# Minibinder edits against an Azotobacter group phosphoglycerate mutase family protein

Target sequence: MKKLFLIRHAKSPKEGAAFSDRDRPLAERGRRDLEKMGRRLAKRSIKPDLILSSPALRTLATAEGIARLLDYSLKDIETDDRLYACQADELLDIIRTQDDKLKSVLLVGHNPQLAELARRLSGKIGRLPTCSVVEFKFDAESWSSVGEFKPAKVKLDRPK

Starting binder: SFITYLQIFLRLLEKAKKAPPKDREELKEYMRWLLEMMKIFSDDSPRRARINQIAQELFKGLQ

Computed backbone of the complex, before any changes:
């Protein structure tokens, strides 16, 4: 059994402020949504074996906020540069190459590739608003088989 | 990673030097957070500890 959590970063101000795209921070509403969604994950006793993030400030800040609320060591958050601008195919490849000792992976990334991957894996999810959490359970022994068959469970949660 | 946080810190430092006071204070809040993240990702590396010291001094020199 493999568990995958796909998280779109929390709300960020539009580019055109003092920040380039890569360095855009979280908006205040984004920080509030992040606390809400992180507390929901904590209430469900979610304990990822790996938190993986794009290197953008907004994804790192989202990953850190979740990690704190899940009592996940901040030192153990990993980044992958490809997550910043990859397409859905490469995003899937990153997931499929994860260490099979990992049972649960939480990935913080960007649209449109994150929403596209969620749609491909679920067959139904069309939109991922900021701070959305999609949970997949795969009846798989290896990450390399993710995307070859339907997940055993799909759950979408949003901040509302 | 340490390098990712350092790169963001340096870019924000350059922007803060040129920013109006209101924007500068917001940038400094994020730079303070970046300094804490860089400290966390320093591990036992003397080189990273030295870079952290330099980054702290640059931050303190910002008005």
């Amino acid at each position: 059994m493999k568990k995958l959590f796909l998280i779109r970063h929390a709300k960020s101000p539009k580019e055109g402020a003092a920040f380039s795209d890569r360095d855009r921070p979280l908006a205040e509403r984004g920080r509030r949504d992040l606390e809400k969604m992180g507390r929901r994950l904590a209430k469900r006793s979610i304990k990822p074996d790996l938190i993986l993030s794009s290197p953008a400030l907004r994804t790192l800040a989202t990953a850190e906020g979740i990690a704190r609320l899940l009592d996940y060591s901040l030192k153990d958050i990993e980044t992958d540069d490809r997550l910043y601008a990859c397409q859905a195919d490469e995003l899937l490849d990153i997931i499929r190459t994860q260490d099979d000792k990992l049972k649960s992976v939480l990935l913080v990334g960007h649209n449109p590739q994150l929403a596209e991957l969620a749609r491909r894996l679920s067959g139904k999810i069309g939109r991922l608003p900021t701070c959305s959490v999609v949970e997949f359970k795969f009846d798989a022994e290896s990450w390399s088989s993710v995307g070859e068959f339907k997940p055993a469970k799909v759950k979408l949660d949003r901040p509302k | 990673s340490f390098i990712t946080y350092l790169q963001i810190f340096l870019r924000l430092l350059e922007k803060a030097k040129k920013a109006p006071p209101k924007d500068r204070e917001e940038l400094k809040e994020y730079m303070r957070w970046l300094l804490e993240m860089m400290k966390i990702f320093s591990d036992d590396s003397p080189r990273r500890a030295r870079i952290n010291q330099i980054a702290q001094e640059l931050f303190k020199g910002l008005q």

All structures and outcomes here are computed predictions of the interface, and none is a laboratory measurement.

## The surface around target L57

The first candidate changes L to Y at position 34 and ranks lower than the starting binder, which remains the current lead. L34, on the binder's second helix, only grazes target L57. With tyrosine there, the binder cannot be placed reliably, possibly because the larger ring lacks room.

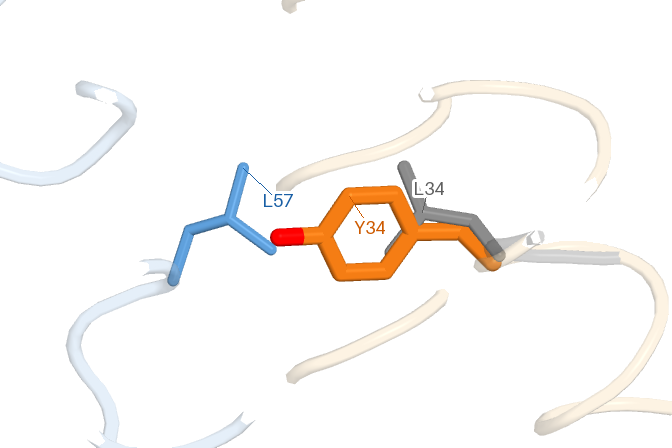
L to Y at position 34, overlaid on the earlier pose near target L57, with the old side chain gray, the new one orange and the target blue. The close-ups each come from a single predicted structure, whose polar contacts are dashed; a bond that most other predictions lack is treated as absent in the text.

Changing S to M at position 1 and I to H at position 8 gives a candidate that ranks far higher and becomes the current lead. Binder S1 hardly reaches target T79, whereas M1 lies against E78 and T79. On the first helix, I8 touches only target L57. H8 keeps that contact, adds target R22 and A56, and hydrogen bonds to D23 and the P55 backbone. A polar ring plausibly suits this partly polar site, but this comparison cannot divide the credit.

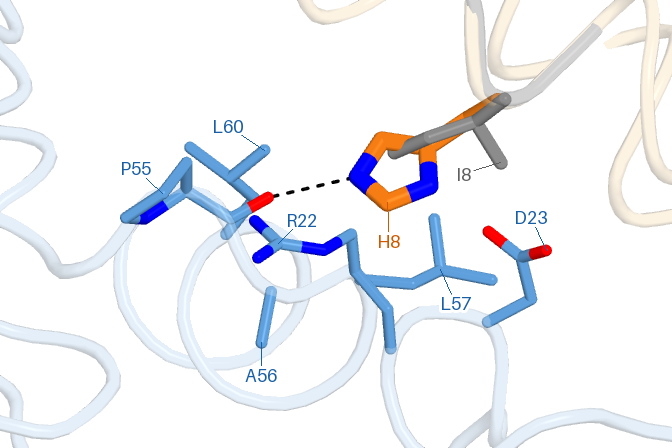
I to H at position 8, with target R22, D23, P55, A56, L57 and L60.

With L to K at position 34, the candidate is expected to be a far weaker binder. The current lead's L34 rests on target L57, while the lysine version has no dependable placement. Since tyrosine also loses here, the position seems to favor a nonpolar side chain of moderate size.

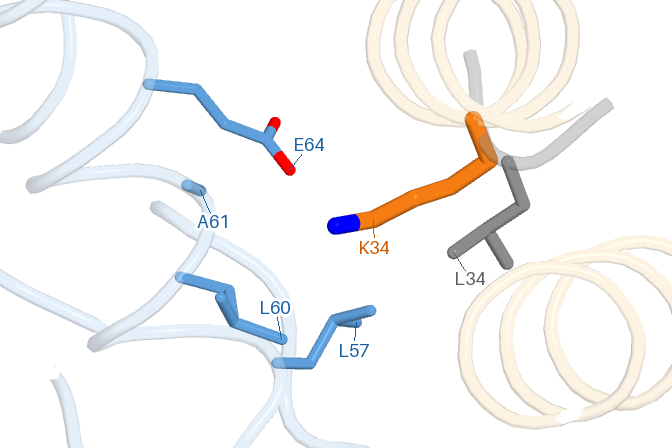
L to K at position 34, with target L57, L60, A61 and E64.

## The target's A18 to D23 stretch

An edit of L to Y at position 27 ranks higher and is carried forward. Binder L27 touches target F19; Y27 also meets A18 and hydrogen bonds to its backbone. Nearby, binder E26 gains contact with target F19, and binder K15 stops packing against A18. The gain may come from a side chain that both covers the target loop and bonds to it.

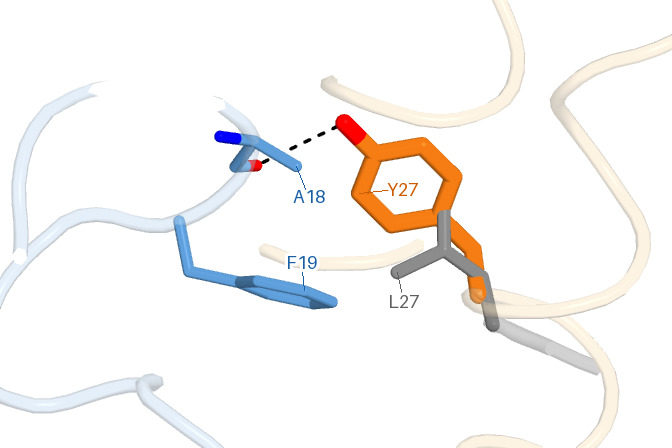
L to Y at position 27, with target A18 and F19.

R to V at position 11 ranks far lower. Valine still touches target D23 but cannot make arginine's salt bridge, the likely cause of the drop. Binder L12, E26 and Y27 also lose contacts along this stretch, although H8 and I40 gain some packing.

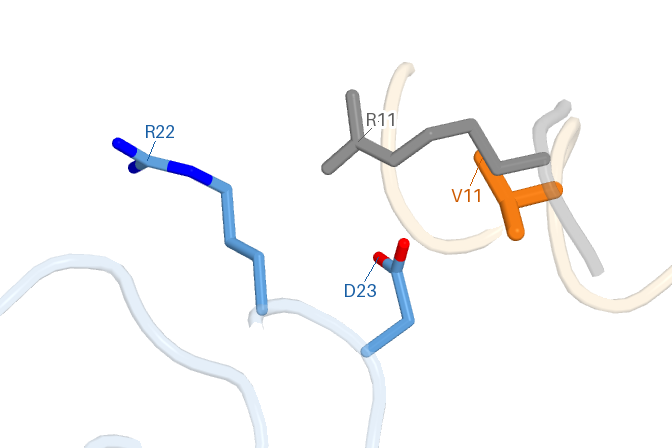
R to V at position 11, with target R22 and D23.

Changing Y to H at position 27 leaves the ranking about the same, so the current lead keeps Y27. Histidine preserves both the packing against target A18 and F19 and the bond to the A18 backbone. Either hydrogen-bonding ring appears to serve.

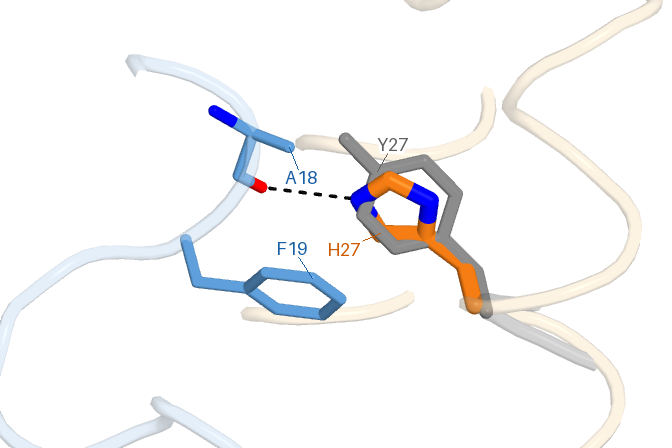
Y to H at position 27, with target A18 and F19.

The reversion of H to I at position 8 is expected to give a far weaker binder. Isoleucine retains target L57 but gives up R22, A56 and the hydrogen bonds to D23 and the P55 backbone. This edit isolates binder H8 as important and suggests that nonpolar packing cannot replace its polar contacts.

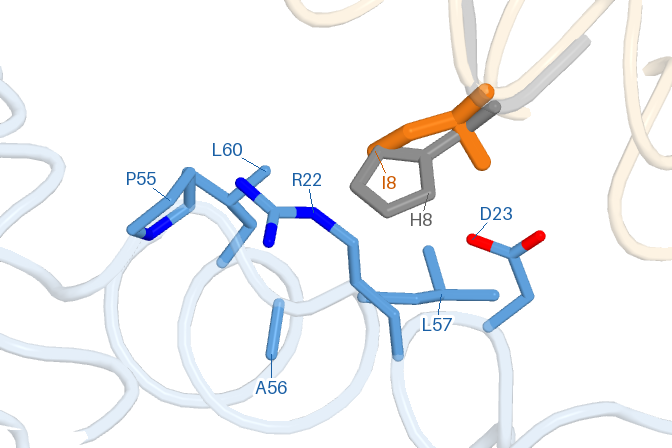
H to I at position 8, with target R22, D23, P55, A56, L57 and L60.

## The target's strand, L57 to E64 helix and D23 region

A candidate combining M to H at position 1 with R to Y at position 11 ranks far lower. In the current lead, M1 lies across target L60, I77, E78 and T79, and R11 pairs with target D23. The edited binder has no reliable placement. Losing the charge at position 11 fits the valine result, but either edit could contribute.

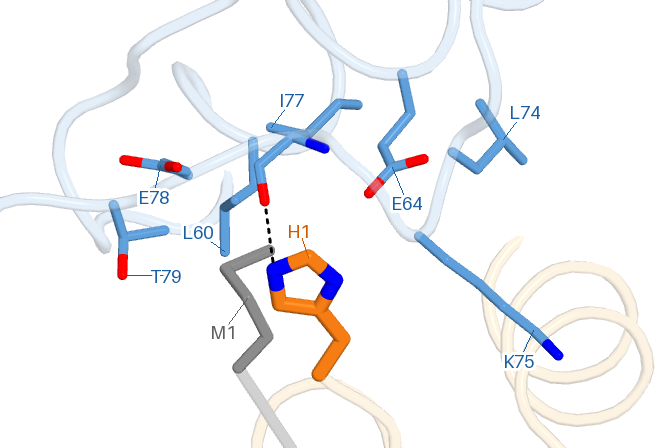
M to H at position 1, with target L60, E64, L74, K75 and I77 to T79.

W to I at position 33 ranks lower. Binder W33 spreads over target L57, L60, A61 and E64, whereas isoleucine makes no lasting contact, presumably because it is too short. A new hydrogen bond from binder Y5 to target E64 does not restore the ranking.

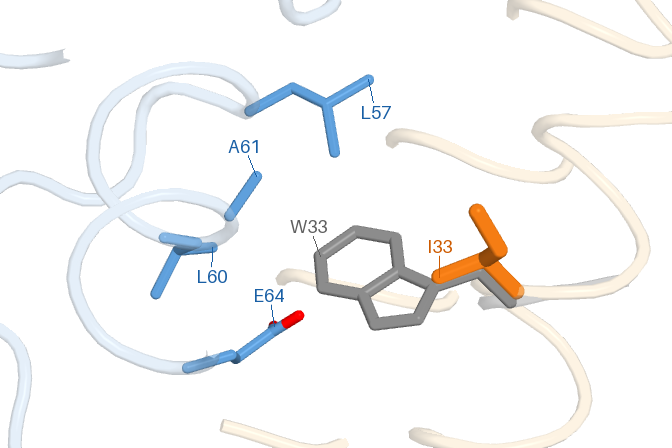
W to I at position 33, with target L57, L60, A61 and E64.

Together, R to A at position 11 and K to E at position 15 are expected to make a weaker binder. A11 touches target D23 without a salt bridge, while E15 packs against target A18 and F19, where lysine only brushed A18. The effects are not separated, but every candidate lacking binder R11 has ranked below its lead.

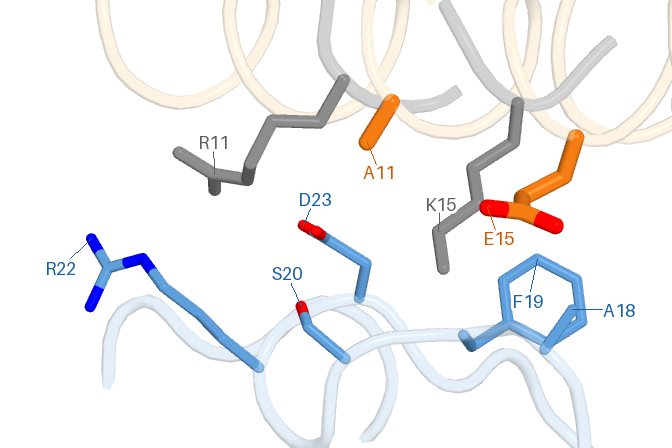
R to A at position 11 and K to E at position 15, with target A18, F19, S20, R22 and D23.

The candidate with W to F at position 33 ranks far lower. The smaller ring keeps target L57, A61 and E64 but misses L60, and binder E26 loses target F19. Both replacements argue for tryptophan, though the contacts do not explain why phenylalanine costs more than isoleucine.

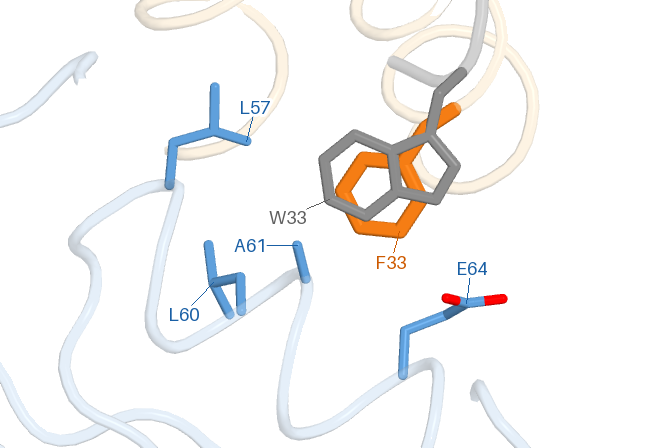
W to F at position 33, with target L57, L60, A61 and E64.

Y to V at position 30 ranks higher, and this candidate becomes the current lead. Binder Y30 touches target P25 and hydrogen bonds to R31 and the L26 backbone. V30 gives up those bonds and settles among target F19, P25 and L57. A compact fit in this nonpolar patch may be worth more than hydrogen bonds for which water competes.

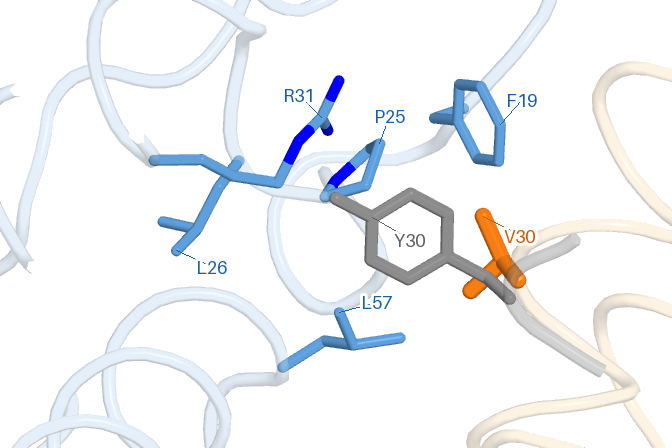
Y to V at position 30, with target F19, P25, L26, R31 and L57.

## The target's E64 to D81 region and the interface periphery

Pairing T to D at position 4 with M to K at position 37 lowers the ranking. Binder D4 trades threonine's contact with target P55 for packing and a hydrogen bond at T79, close to the negative D81. Binder K37 keeps methionine's contact with target E64 and adds a salt bridge, but sits near the positive R68. Repulsion at either site could offset the new bonds.

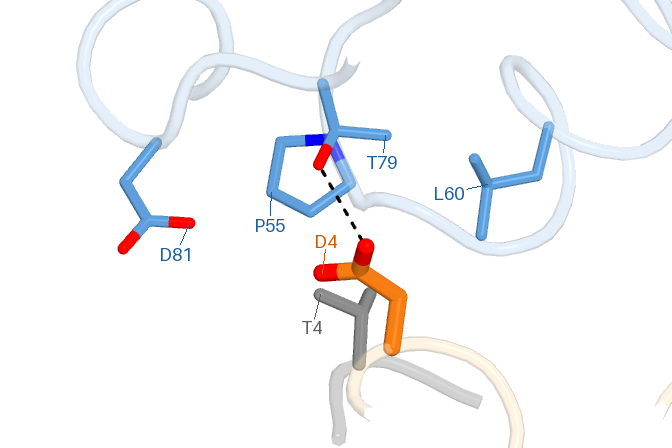
T to D at position 4, with target P55, L60, T79 and D81.

On the binder, D to N at position 23 plus E to R at position 57 ranks about level with the current lead and is not kept. Neither position holds a contact with the target before or after, which fits the outcome.

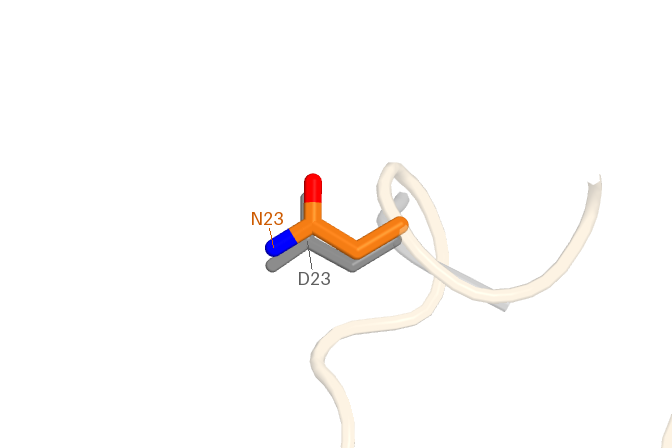
D to N at binder position 23, with no target residue near enough to draw.

A weaker binder is expected from I to F at position 40. Binder I40 touches target L74, and phenylalanine adds K75. However, binder V30 loses target L57 and binder W33 loses target L60, suggesting that the added bulk shifts the second helix.

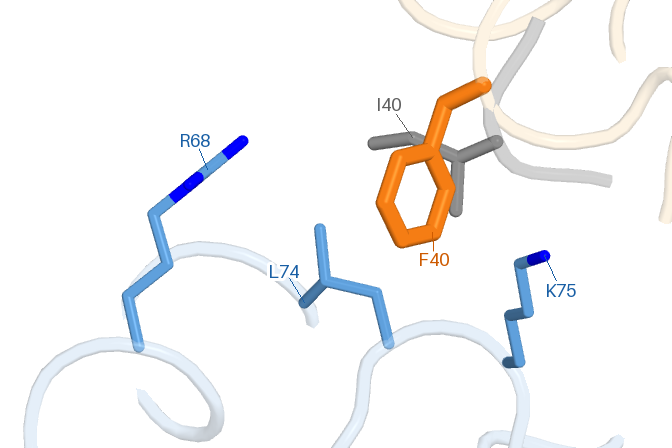
I to F at position 40, with target R68, L74 and K75.

With I to K at position 3 and T to D at position 4, the ranking is essentially unchanged and the current lead stands. Position 3 makes no lasting contact either way, and binder D4 again exchanges target P55 for T79, near D81. This points to binder K37 as the likelier liability in the earlier pair, although it is not tested alone.

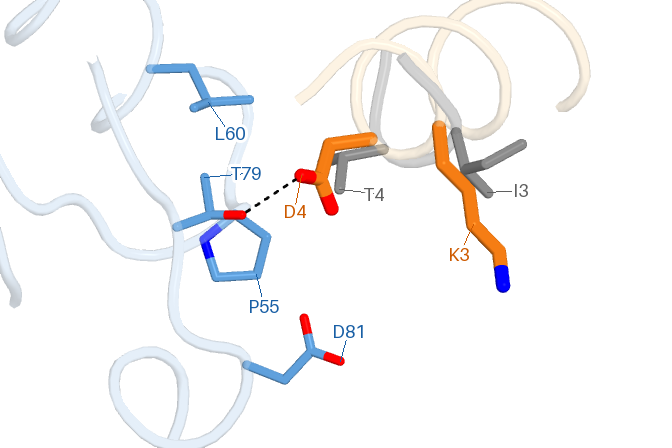
I to K at position 3 and T to D at position 4, with target P55, L60, T79 and D81.

I to F at position 40 together with F to Y at position 41 ranks lower. Binder Y41 keeps phenylalanine's contacts with target L74 and K75 and adds a hydrogen bond to the L74 backbone. As with F40 alone, binder V30 and W33 lose target L57 and L60, respectively, and the new bond apparently cannot compensate.

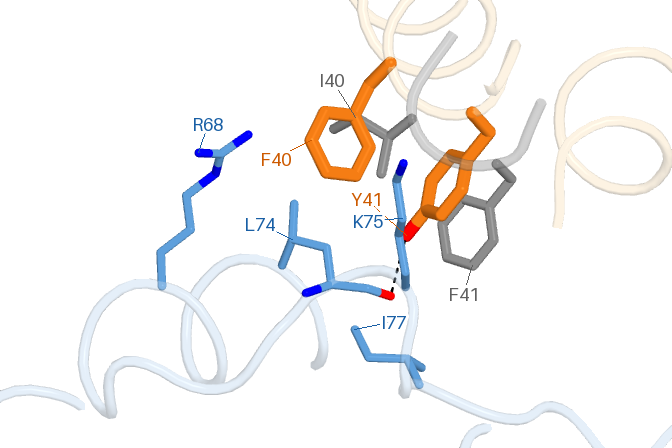
I to F at position 40 and F to Y at position 41, with target R68, L74, K75 and I77.

The candidate carrying K to Y at position 15 and F to Y at position 41 is expected to be a weaker binder. Binder K15 hydrogen bonds to the target A17 backbone; Y15 instead lies against target F19 and D23 and bonds to S20 and D23. Binder Y41 again bonds to the target L74 backbone. These added contacts do not explain the decline, and neither edit is isolated.

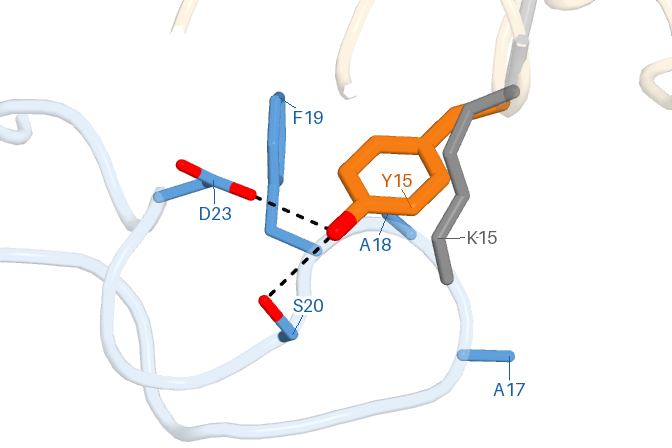
K to Y at position 15, with target A17, A18, F19, S20 and D23.

## The whole interface

The best design ranks far higher than the start and has a confidently predicted interface. It carries S to M at position 1, I to H at position 8, L to Y at position 27 and Y to V at position 30.

Final binder: MFITYLQHFLRLLEKAKKAPPKDREEYKEVMRWLLEMMKIFSDDSPRRARINQIAQELFKGLQ

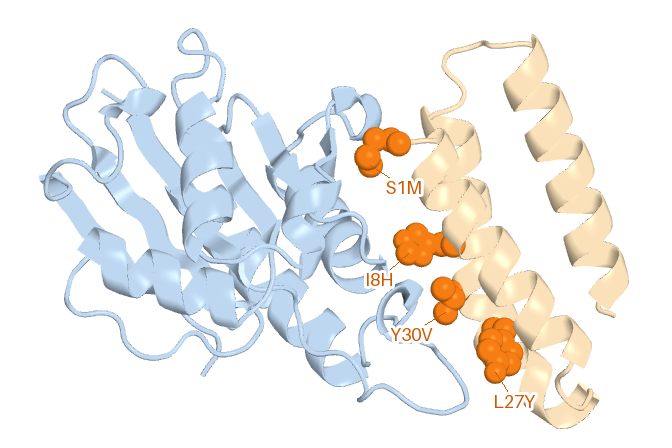
The final complex, with the target pale blue, the binder pale orange and side chains that differ from the start as orange spheres.

On the binder's first helix, the predictions favor polar partners for target D23: a hydrogen-bonding histidine at position 8 and a salt-bridging arginine at 11. On the second helix, they favor tyrosine or histidine at 27 for the target's A18 and F19 loop, compact valine at 30, broad tryptophan at 33 and leucine at 34, the last three all meeting target L57. Binder M1, M37, I40 and F41 extend the packing, although only position 40 among these is tested alone.

The predictions disfavor removing the polar groups at binder positions 8 and 11, shrinking 33, putting tyrosine or lysine at 34, and enlarging 40 to phenylalanine. Lysine at 37 and tyrosine at 41 are doubtful, on the evidence of paired edits only. An extra hydrogen bond or salt bridge does not by itself predict a stronger binder.